# Side-chain swaps in a minibinder against a cyclic nucleotide-binding domain

The binder covers a mostly helical surface toward the C-terminal end of its target, where aromatic and aliphatic side chains lie among charged ones. The target is a cyclic nucleotide-binding domain-containing protein from an Elusimicrobiota bacterium, and the sequence may represent just one domain. Every structure here, and every gain, loss or lack of change, is estimated by computation rather than measured.

Target sequence: MAEKPNNLNIHPKDLDWLANALKLSEALSDAPALESILTSLPAISLELWPAQKDVMREGEKGEDFYVVYKGKLSVWRRPGKIGILQSGDFFGEIGFFLKSARSATVRTETECRLFRFPAGEFSAVLKRHRMLERWVTQVACKRIERMFADAAL

Starting binder, 68 residues: DDEEKKALFERFIEAFKKFKKKLRKKKDDDDDDSYLSERILEELKLRQLRRFGDNEEYKEELIKVYYN

Predicted starting complex, target first:
């Protein structure tokens, strides 16, 4: 069972940051579309995580999507560390897209503030916003290709 | 070098076949989000054609794996 962090209040500036981090402004140069997306995600949470905690573990079930607002995380897949995540990065996308076990352990290295999207709500956003879907899909593909290269070793 | 690139291509093809088989199993489970998995497959296909498609043998193998 994943650890249950504290939820923080989400303010308008936090949502503005989130929209930019997800590149929604490129897909939503129209202001009503940006507001529609933000208001259509009432179950988004902003979570406060202490340092040195596993947000997800390799092999666990889980389909929620995360965006790093603040802090630094490390990514681990047997046999070792494969990366770092910082503000503006997202993770959990492979389990989200494939409905599969988490492909890596993601561990906080500092105190972190993480946006969490329930899978169903993020799915609905992607169905409505082709440019965001394409961008997240491209990042996911790069990570899957890296997994294939690593696994072939 | 060419031996290294060939080995990488062959490992990718093998990994992709396993990956595609896993996605078809999920599609049989009839999830409303199954079209997202197909989008991932299409994007992976396009990326590999750009990467390996200059070699006609690799291009033909990629087409077979993605479309057959």

Binder helix 1 initially lies against target L98 and F148, while helix 2 runs from target F96 and F97 to E145. Each trial makes swaps in the current lead, the best design so far, and is compared with it.

## Trial 1: L36F

Predicted affinity rises with L36F. The helix 2 leucine meets target F96, F97 and E133; phenylalanine keeps the aromatic pair and reaches S123, L126 and K127. The larger ring probably fills this site more fully, outweighing the loss of binder D33's hydrogen bond to target S123. F36 joins the current lead.

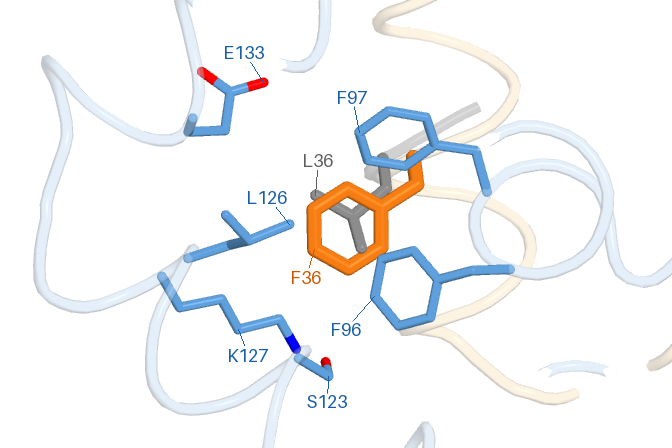
L36F among target F96, F97, S123, L126, K127 and E133, with the old side chain gray, the new one orange and target residues blue. Each close-up shows one of several predicted models, with close polar atoms joined by dashes; only those that persist from model to model count as bonds in the text.

## Trial 2: R47K

R47K is predicted to destabilize the complex severely. In helix 2, arginine forms a hydrogen bond to target Q138 and a salt bridge with E145. Lysine still lies against C141 and E145 but makes neither bond in this model. Arginine's longer, branched head may bridge the two partners more readily, so R47 stays.

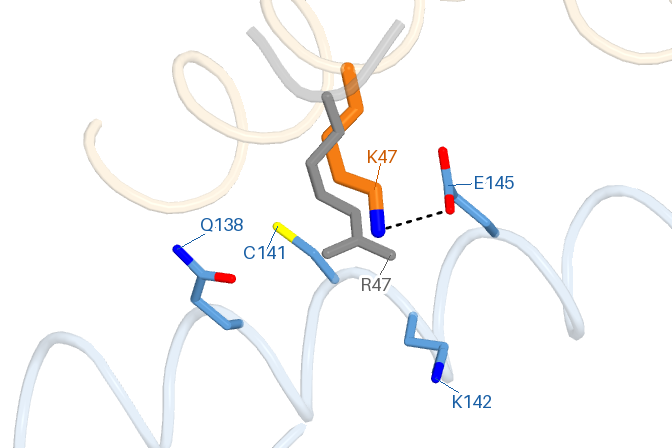
R47K beside target Q138, C141, K142 and E145.

## Trial 3: A15G, K22R, D29E

Together, A15G, K22R and D29E are predicted to be beneficial. All lie in helix 1. R22 donates a hydrogen bond to the backbone of target K99, where lysine had no lasting contact. G15 mostly gives up alanine's contact with target F148, and position 29 stays clear of the target. The new bond is a plausible cause, though not an isolated one. All three swaps carry forward.

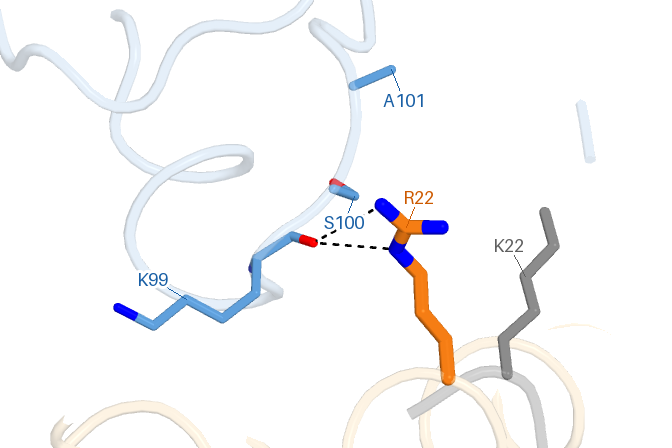
K22R near target K99, S100 and A101.

## Trial 4: L8N, L23M, R39Q

With L8N, L23M and R39Q, predicted affinity falls. N8 loses leucine's contact with target A149, and M23 leaves L98 and K99 to graze S100. Uncharged Q39 cannot keep arginine's salt bridge with target E133. Any of these losses could contribute, and the swaps are dropped.

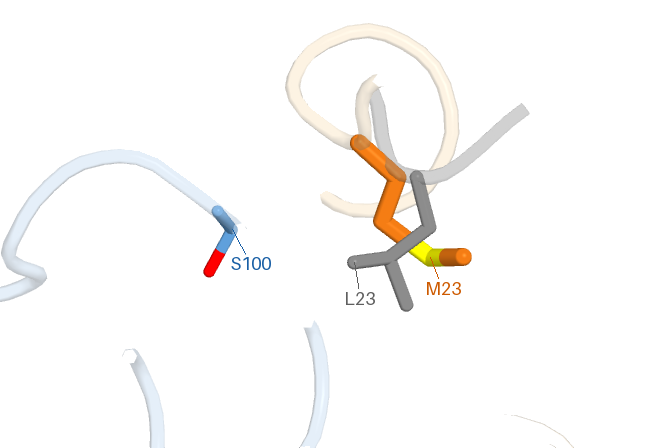
L23M near target S100, with the old binder superimposed on the new pose.

## Trial 5: F12N, F16Q, R47Q

Predicted affinity decreases sharply for F12N, F16Q and R47Q. N12 and Q16 both touch target F148, but offer its ring polar amides in place of aromatic surface. Q47 hydrogen-bonds to target E145 and the C141 backbone, giving up the salt bridge and the bond to Q138. The new bonds seem a poor exchange for the lost charge and rings. The current lead stands.

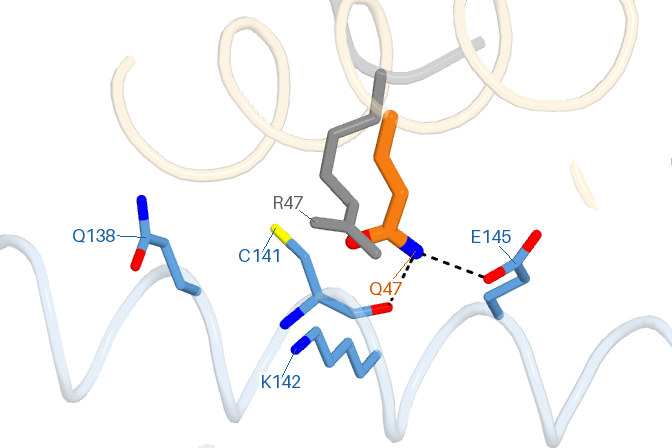
R47Q with target Q138, C141, K142 and E145.

## Trial 6: R22K, E43D, L44K

The combination of R22K, E43D and L44K is predicted to be strongly deleterious. The variant cannot be placed reliably, so its contacts are unknown. In the current lead, R22 bonds to the target K99 backbone, E43 bonds to Q138, and L44 rests against C141, I144 and E145. Shortening the acid or putting a charge beside I144 could each be costly. None is kept.

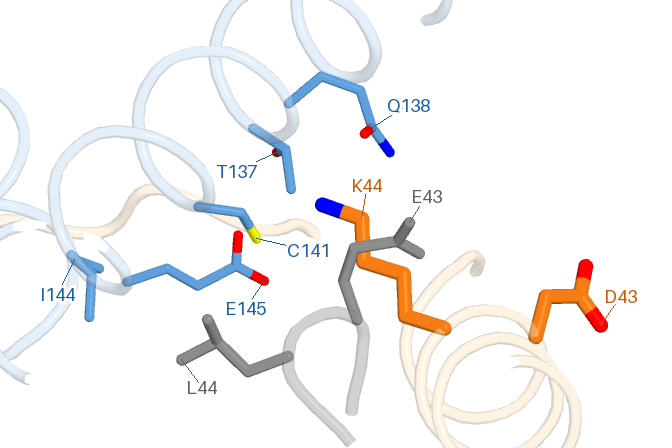
L44K and E43D on the earlier design's pose, with target T137, Q138, C141, I144 and E145.

## Trial 7: R11K, F12R, D33S

R11K, F12R and D33S lower predicted affinity. K11 touches target A149 without arginine's backbone hydrogen bond here, and S33 in the binder's loop settles against target K99. R12 trades contact with target F148 for a salt bridge to E145, which binder R47 already serves. That extra ion pair may not repay the lost aromatic contact. The set is discarded.

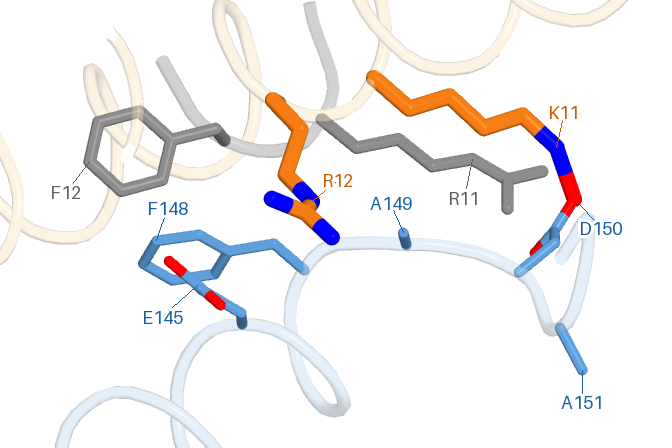
R11K and F12R near target E145, F148 and A149.

## Trial 8: F16L

On its own, F16L is predicted to destabilize the complex. Both side chains only brush target F148, so the contacts do not explain the result. The ring might support the binder's own fold. F16 remains.

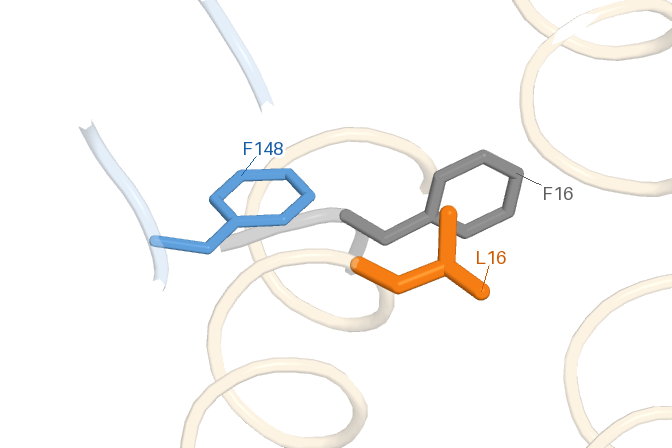
F16L beside target F148.

## Trial 9: G15A, I40H, L44G

Predicted affinity falls steeply with G15A, I40H and L44G, and no dependable model of the complex emerges. A15 simply restores the starting residue. I40 had nestled among target F97, T137, A140, C141 and I144, with binder L44 one turn along. A polar ring at 40 and no side chain at 44 probably undermine this hydrophobic center. The current lead is unchanged.

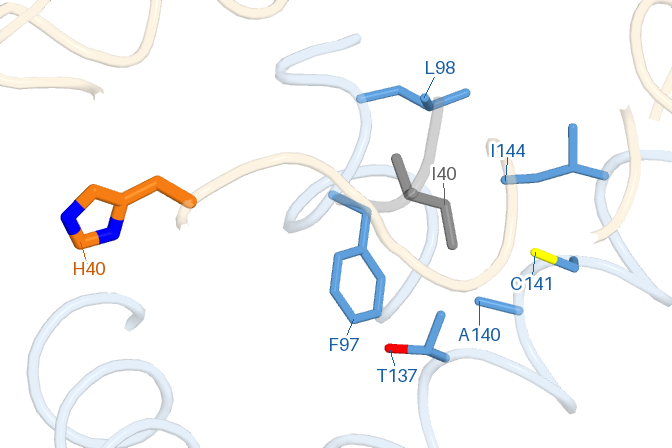
I40H on the earlier design's pose, among target F97, L98, T137, A140, C141 and I144.

## Trial 10: G15N, F16V, F19G

G15N, F16V and F19G bring a large decrease in predicted affinity. N15 gains contact with target F148, and V16 remains marginal there. G19 loses the phenylalanine's contacts with both L98 and F148. That gap may matter most, although a new glycine and a valine could also weaken helix 1. All are dropped.

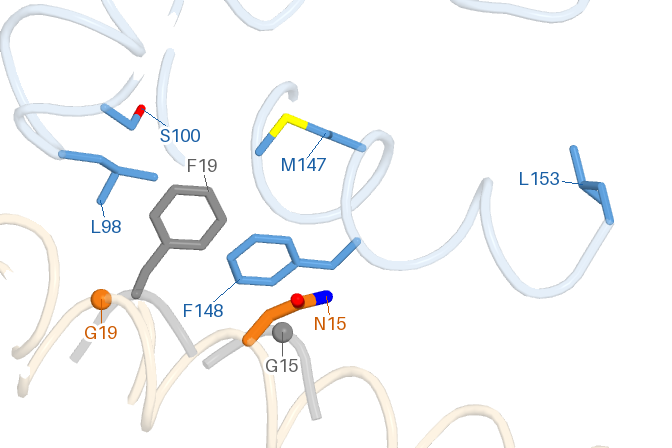
F19G and G15N near target L98, S100, M147, F148 and L153.

## Trial 11: F12Q, K18F, R47K

F12Q, K18F and R47K are predicted to be neutral as a group. Q12 keeps contact with target F148 and adds a hydrogen bond to the E145 backbone, while position 18 stays off the target. K47 again lacks the salt bridge, but unlike in trial 2 it retains the bond to target Q138. These bonds may offset the loss, suggesting that lysine's cost depends on context. The current lead is retained.

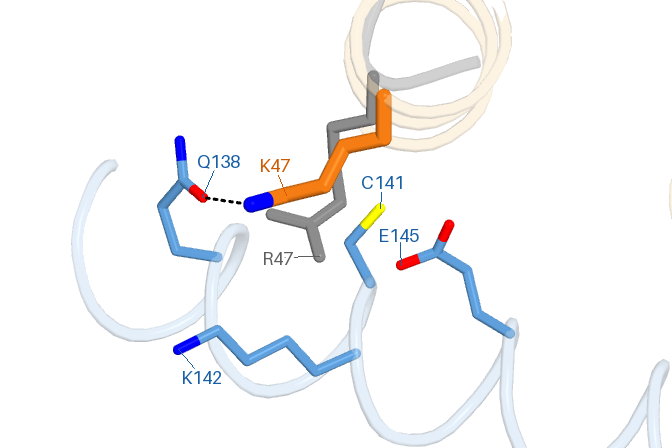
R47K next to target Q138, C141, K142 and E145.

## Trial 12: F12Y, Y35E, F36N

Predicted affinity decreases with F12Y, Y35E and F36N. Y12 keeps target F148 and adds E145, and neither residue at 35 engages the target. Small, polar N36 holds only F97 out of the broad site that phenylalanine fills. That loss is the likeliest cause and agrees with trial 1. No swap carries forward.

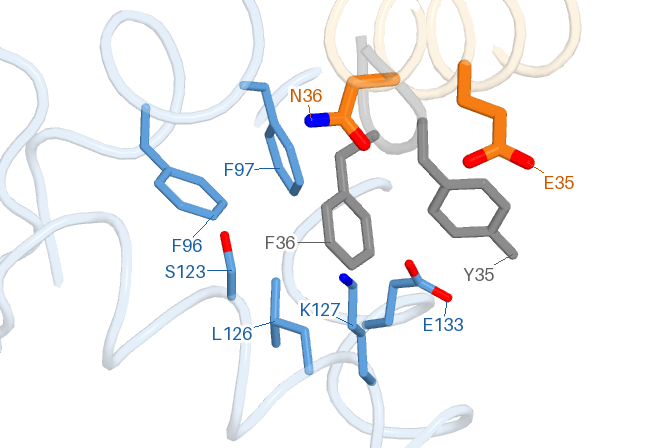
F36N and Y35E with target F96, F97, S123, L126, K127 and E133.

## Trial 13: L44A

L44A alone is predicted to be highly deleterious, leaving the binder's placement uncertain. A methyl group presumably cannot cover target C141, I144 and E145 as leucine does. Alanine favors helices, so lost hydrophobic bulk is a likelier cause than poor helix propensity. Losing leucine could also account for trials 6 and 9. L44 stays.

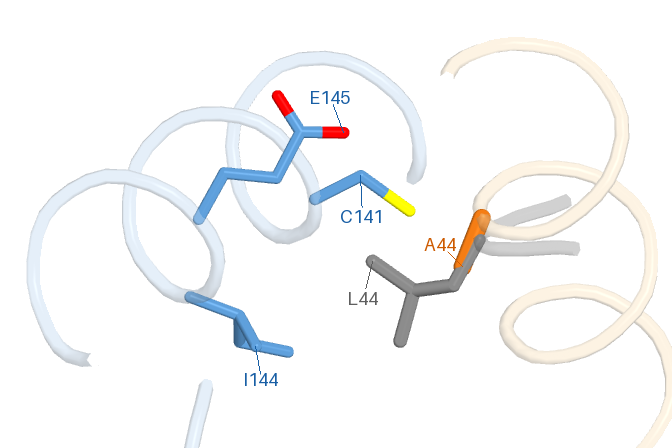
L44A facing target C141, I144 and E145.

## Trial 14: L23V, K26N, R47Q

L23V, K26N and R47Q are predicted to destabilize the complex. V23 keeps target L98, but both it and N26 lose touch with K99. Q47 only skims target Q138, C141 and E145, and binder E43 also loses its bond to Q138. The shorter side chains seem to loosen the hold of both helices, and are not adopted.

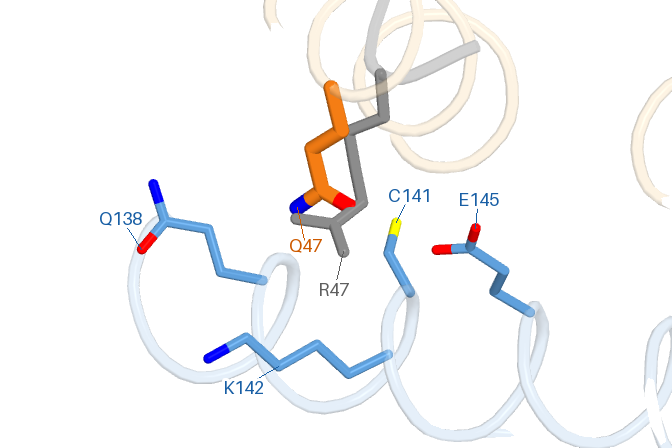
R47Q alongside target Q138, C141, K142 and E145.

## Trial 15: R11K, F19V, I40L

Predicted affinity increases with R11K, F19V and I40L. K11 preserves the hydrogen bond to the target A149 backbone, and V19 still spans L98 and F148. L40 keeps F97, C141 and I144 but releases T137 and A140. Elsewhere, binder K18 reaches target L153 and binder R39 lies closer against E133. The contacts offer no clear explanation, though the reshaped hydrophobic side chains may seat the helices better. All three enter the current lead.

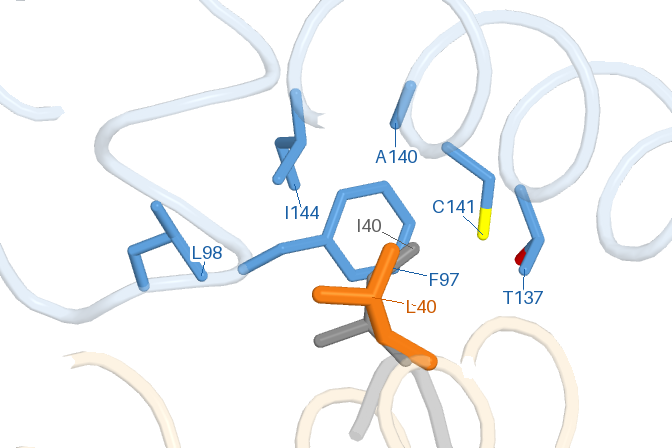
I40L among target F97, L98, T137, A140, C141 and I144.

## Trial 16: E14K, D33V, Y35E

E14K, D33V and Y35E leave predicted affinity essentially level. Position 14 is off the interface before and after. V33 loses faint contacts with target K99 and S123, and E35 a faint one with R130. These peripheral positions seem to contribute little, and the current lead stays.

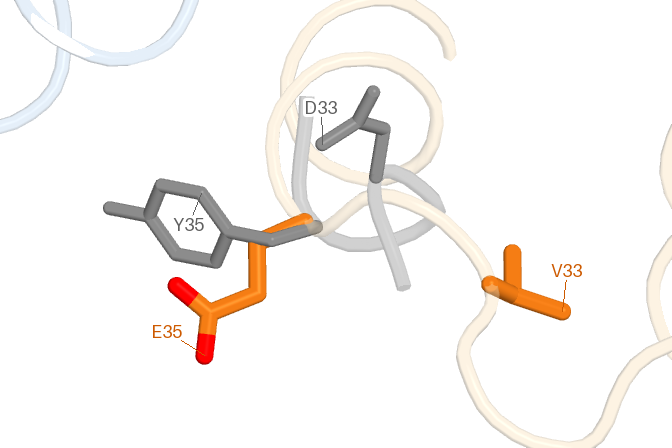
D33V and Y35E, with the old binder superimposed on the new pose and no target residue near enough to draw.

## Trial 17: D28E

D28E is predicted to be neutral. The swap keeps the charge and adds a methylene in helix 1, where neither side chain holds onto the target. It is not carried forward.

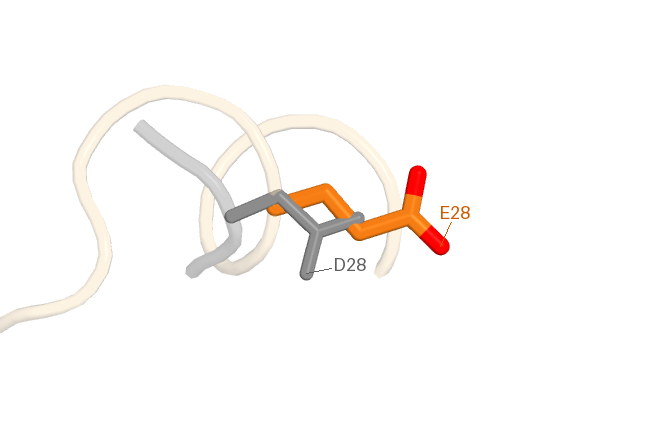
D28E, with no target residue close enough to show.

## Trial 18: D31E, S37A, E56P

Predicted affinity hardly moves with D31E, S37A and E56P. E31 loses aspartate's salt bridge to target K99, but binder D33 forms one instead, perhaps compensating. A37 lacks the hydroxyl that bonded to the target F97 backbone, so that bond appears dispensable here. Position 56, in helix 3, is off the interface either way. The current lead holds.

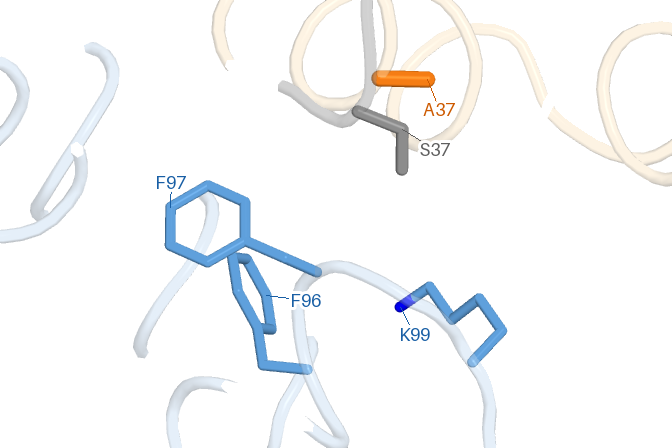
S37A near target F96, F97 and K99.

## Trial 19: K11F

With K11F, predicted affinity falls. The ring touches target F148 and A149 but cannot donate lysine's hydrogen bond to the A149 backbone. Binder L8 and F12 also lose A149, and K18 leaves target L153 to bond with the F148 backbone. A flexible donor seems to suit this edge better than an aromatic ring, so K11 stays.

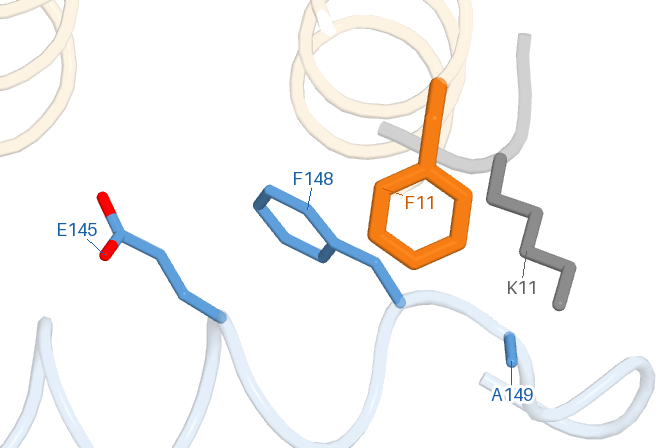
K11F beside target E145, F148 and A149.

## The final design

The best design overall comes from trial 15 and carries R11K, A15G, F19V, K22R, D29E, L36F and I40L. Its predicted affinity is far above that of the start, and its interface is modelled with confidence.

Final binder: DDEEKKALFEKFIEGFKKVKKRLRKKKDEDDDDSYFSERLLEELKLRQLRRFGDNEEYKEELIKVYYN

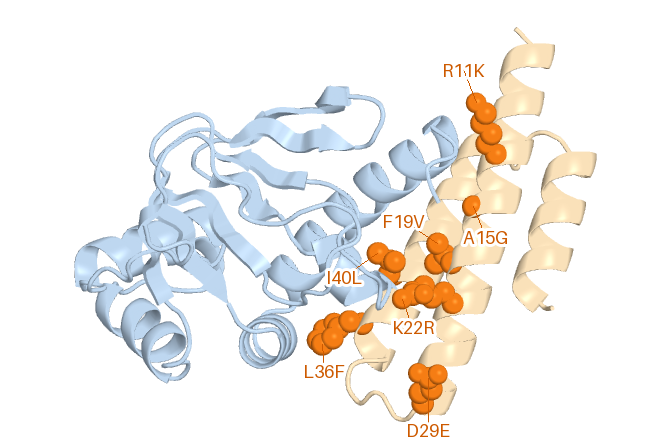
The whole final complex, with the target pale blue, the binder pale orange and side chains that differ from the start as orange spheres.

## What this target wants from a binder

The predictions favor a hydrophobic face on helix 2: phenylalanine at 36 against target F96, F97 and L126, an aliphatic residue at 40, and leucine at 44 over target C141 and I144. Alongside it, they favor R47 bridging target Q138 and E145, the best supported of the polar contacts. Binder E43 and R39 pair with target Q138 and E133, though neither is tested alone.

On helix 1, the favored designs cover target L98 and F148 with nonpolar residues at 12, 19 and 23, with valine sufficient at 19 in the final combination. They keep F16, and offer hydrogen-bond donors to the target backbone through lysine or arginine at 11 and arginine at 22.

The predictions argue against shrinking L44, replacing R47 by itself with lysine, or putting phenylalanine at 11 or leucine at 16. Evidence from combined swaps also discourages polar residues at 36, 40 and 44, and glycine at 19. Binder positions 14, 28, 33, 35 and 56 appear more forgiving.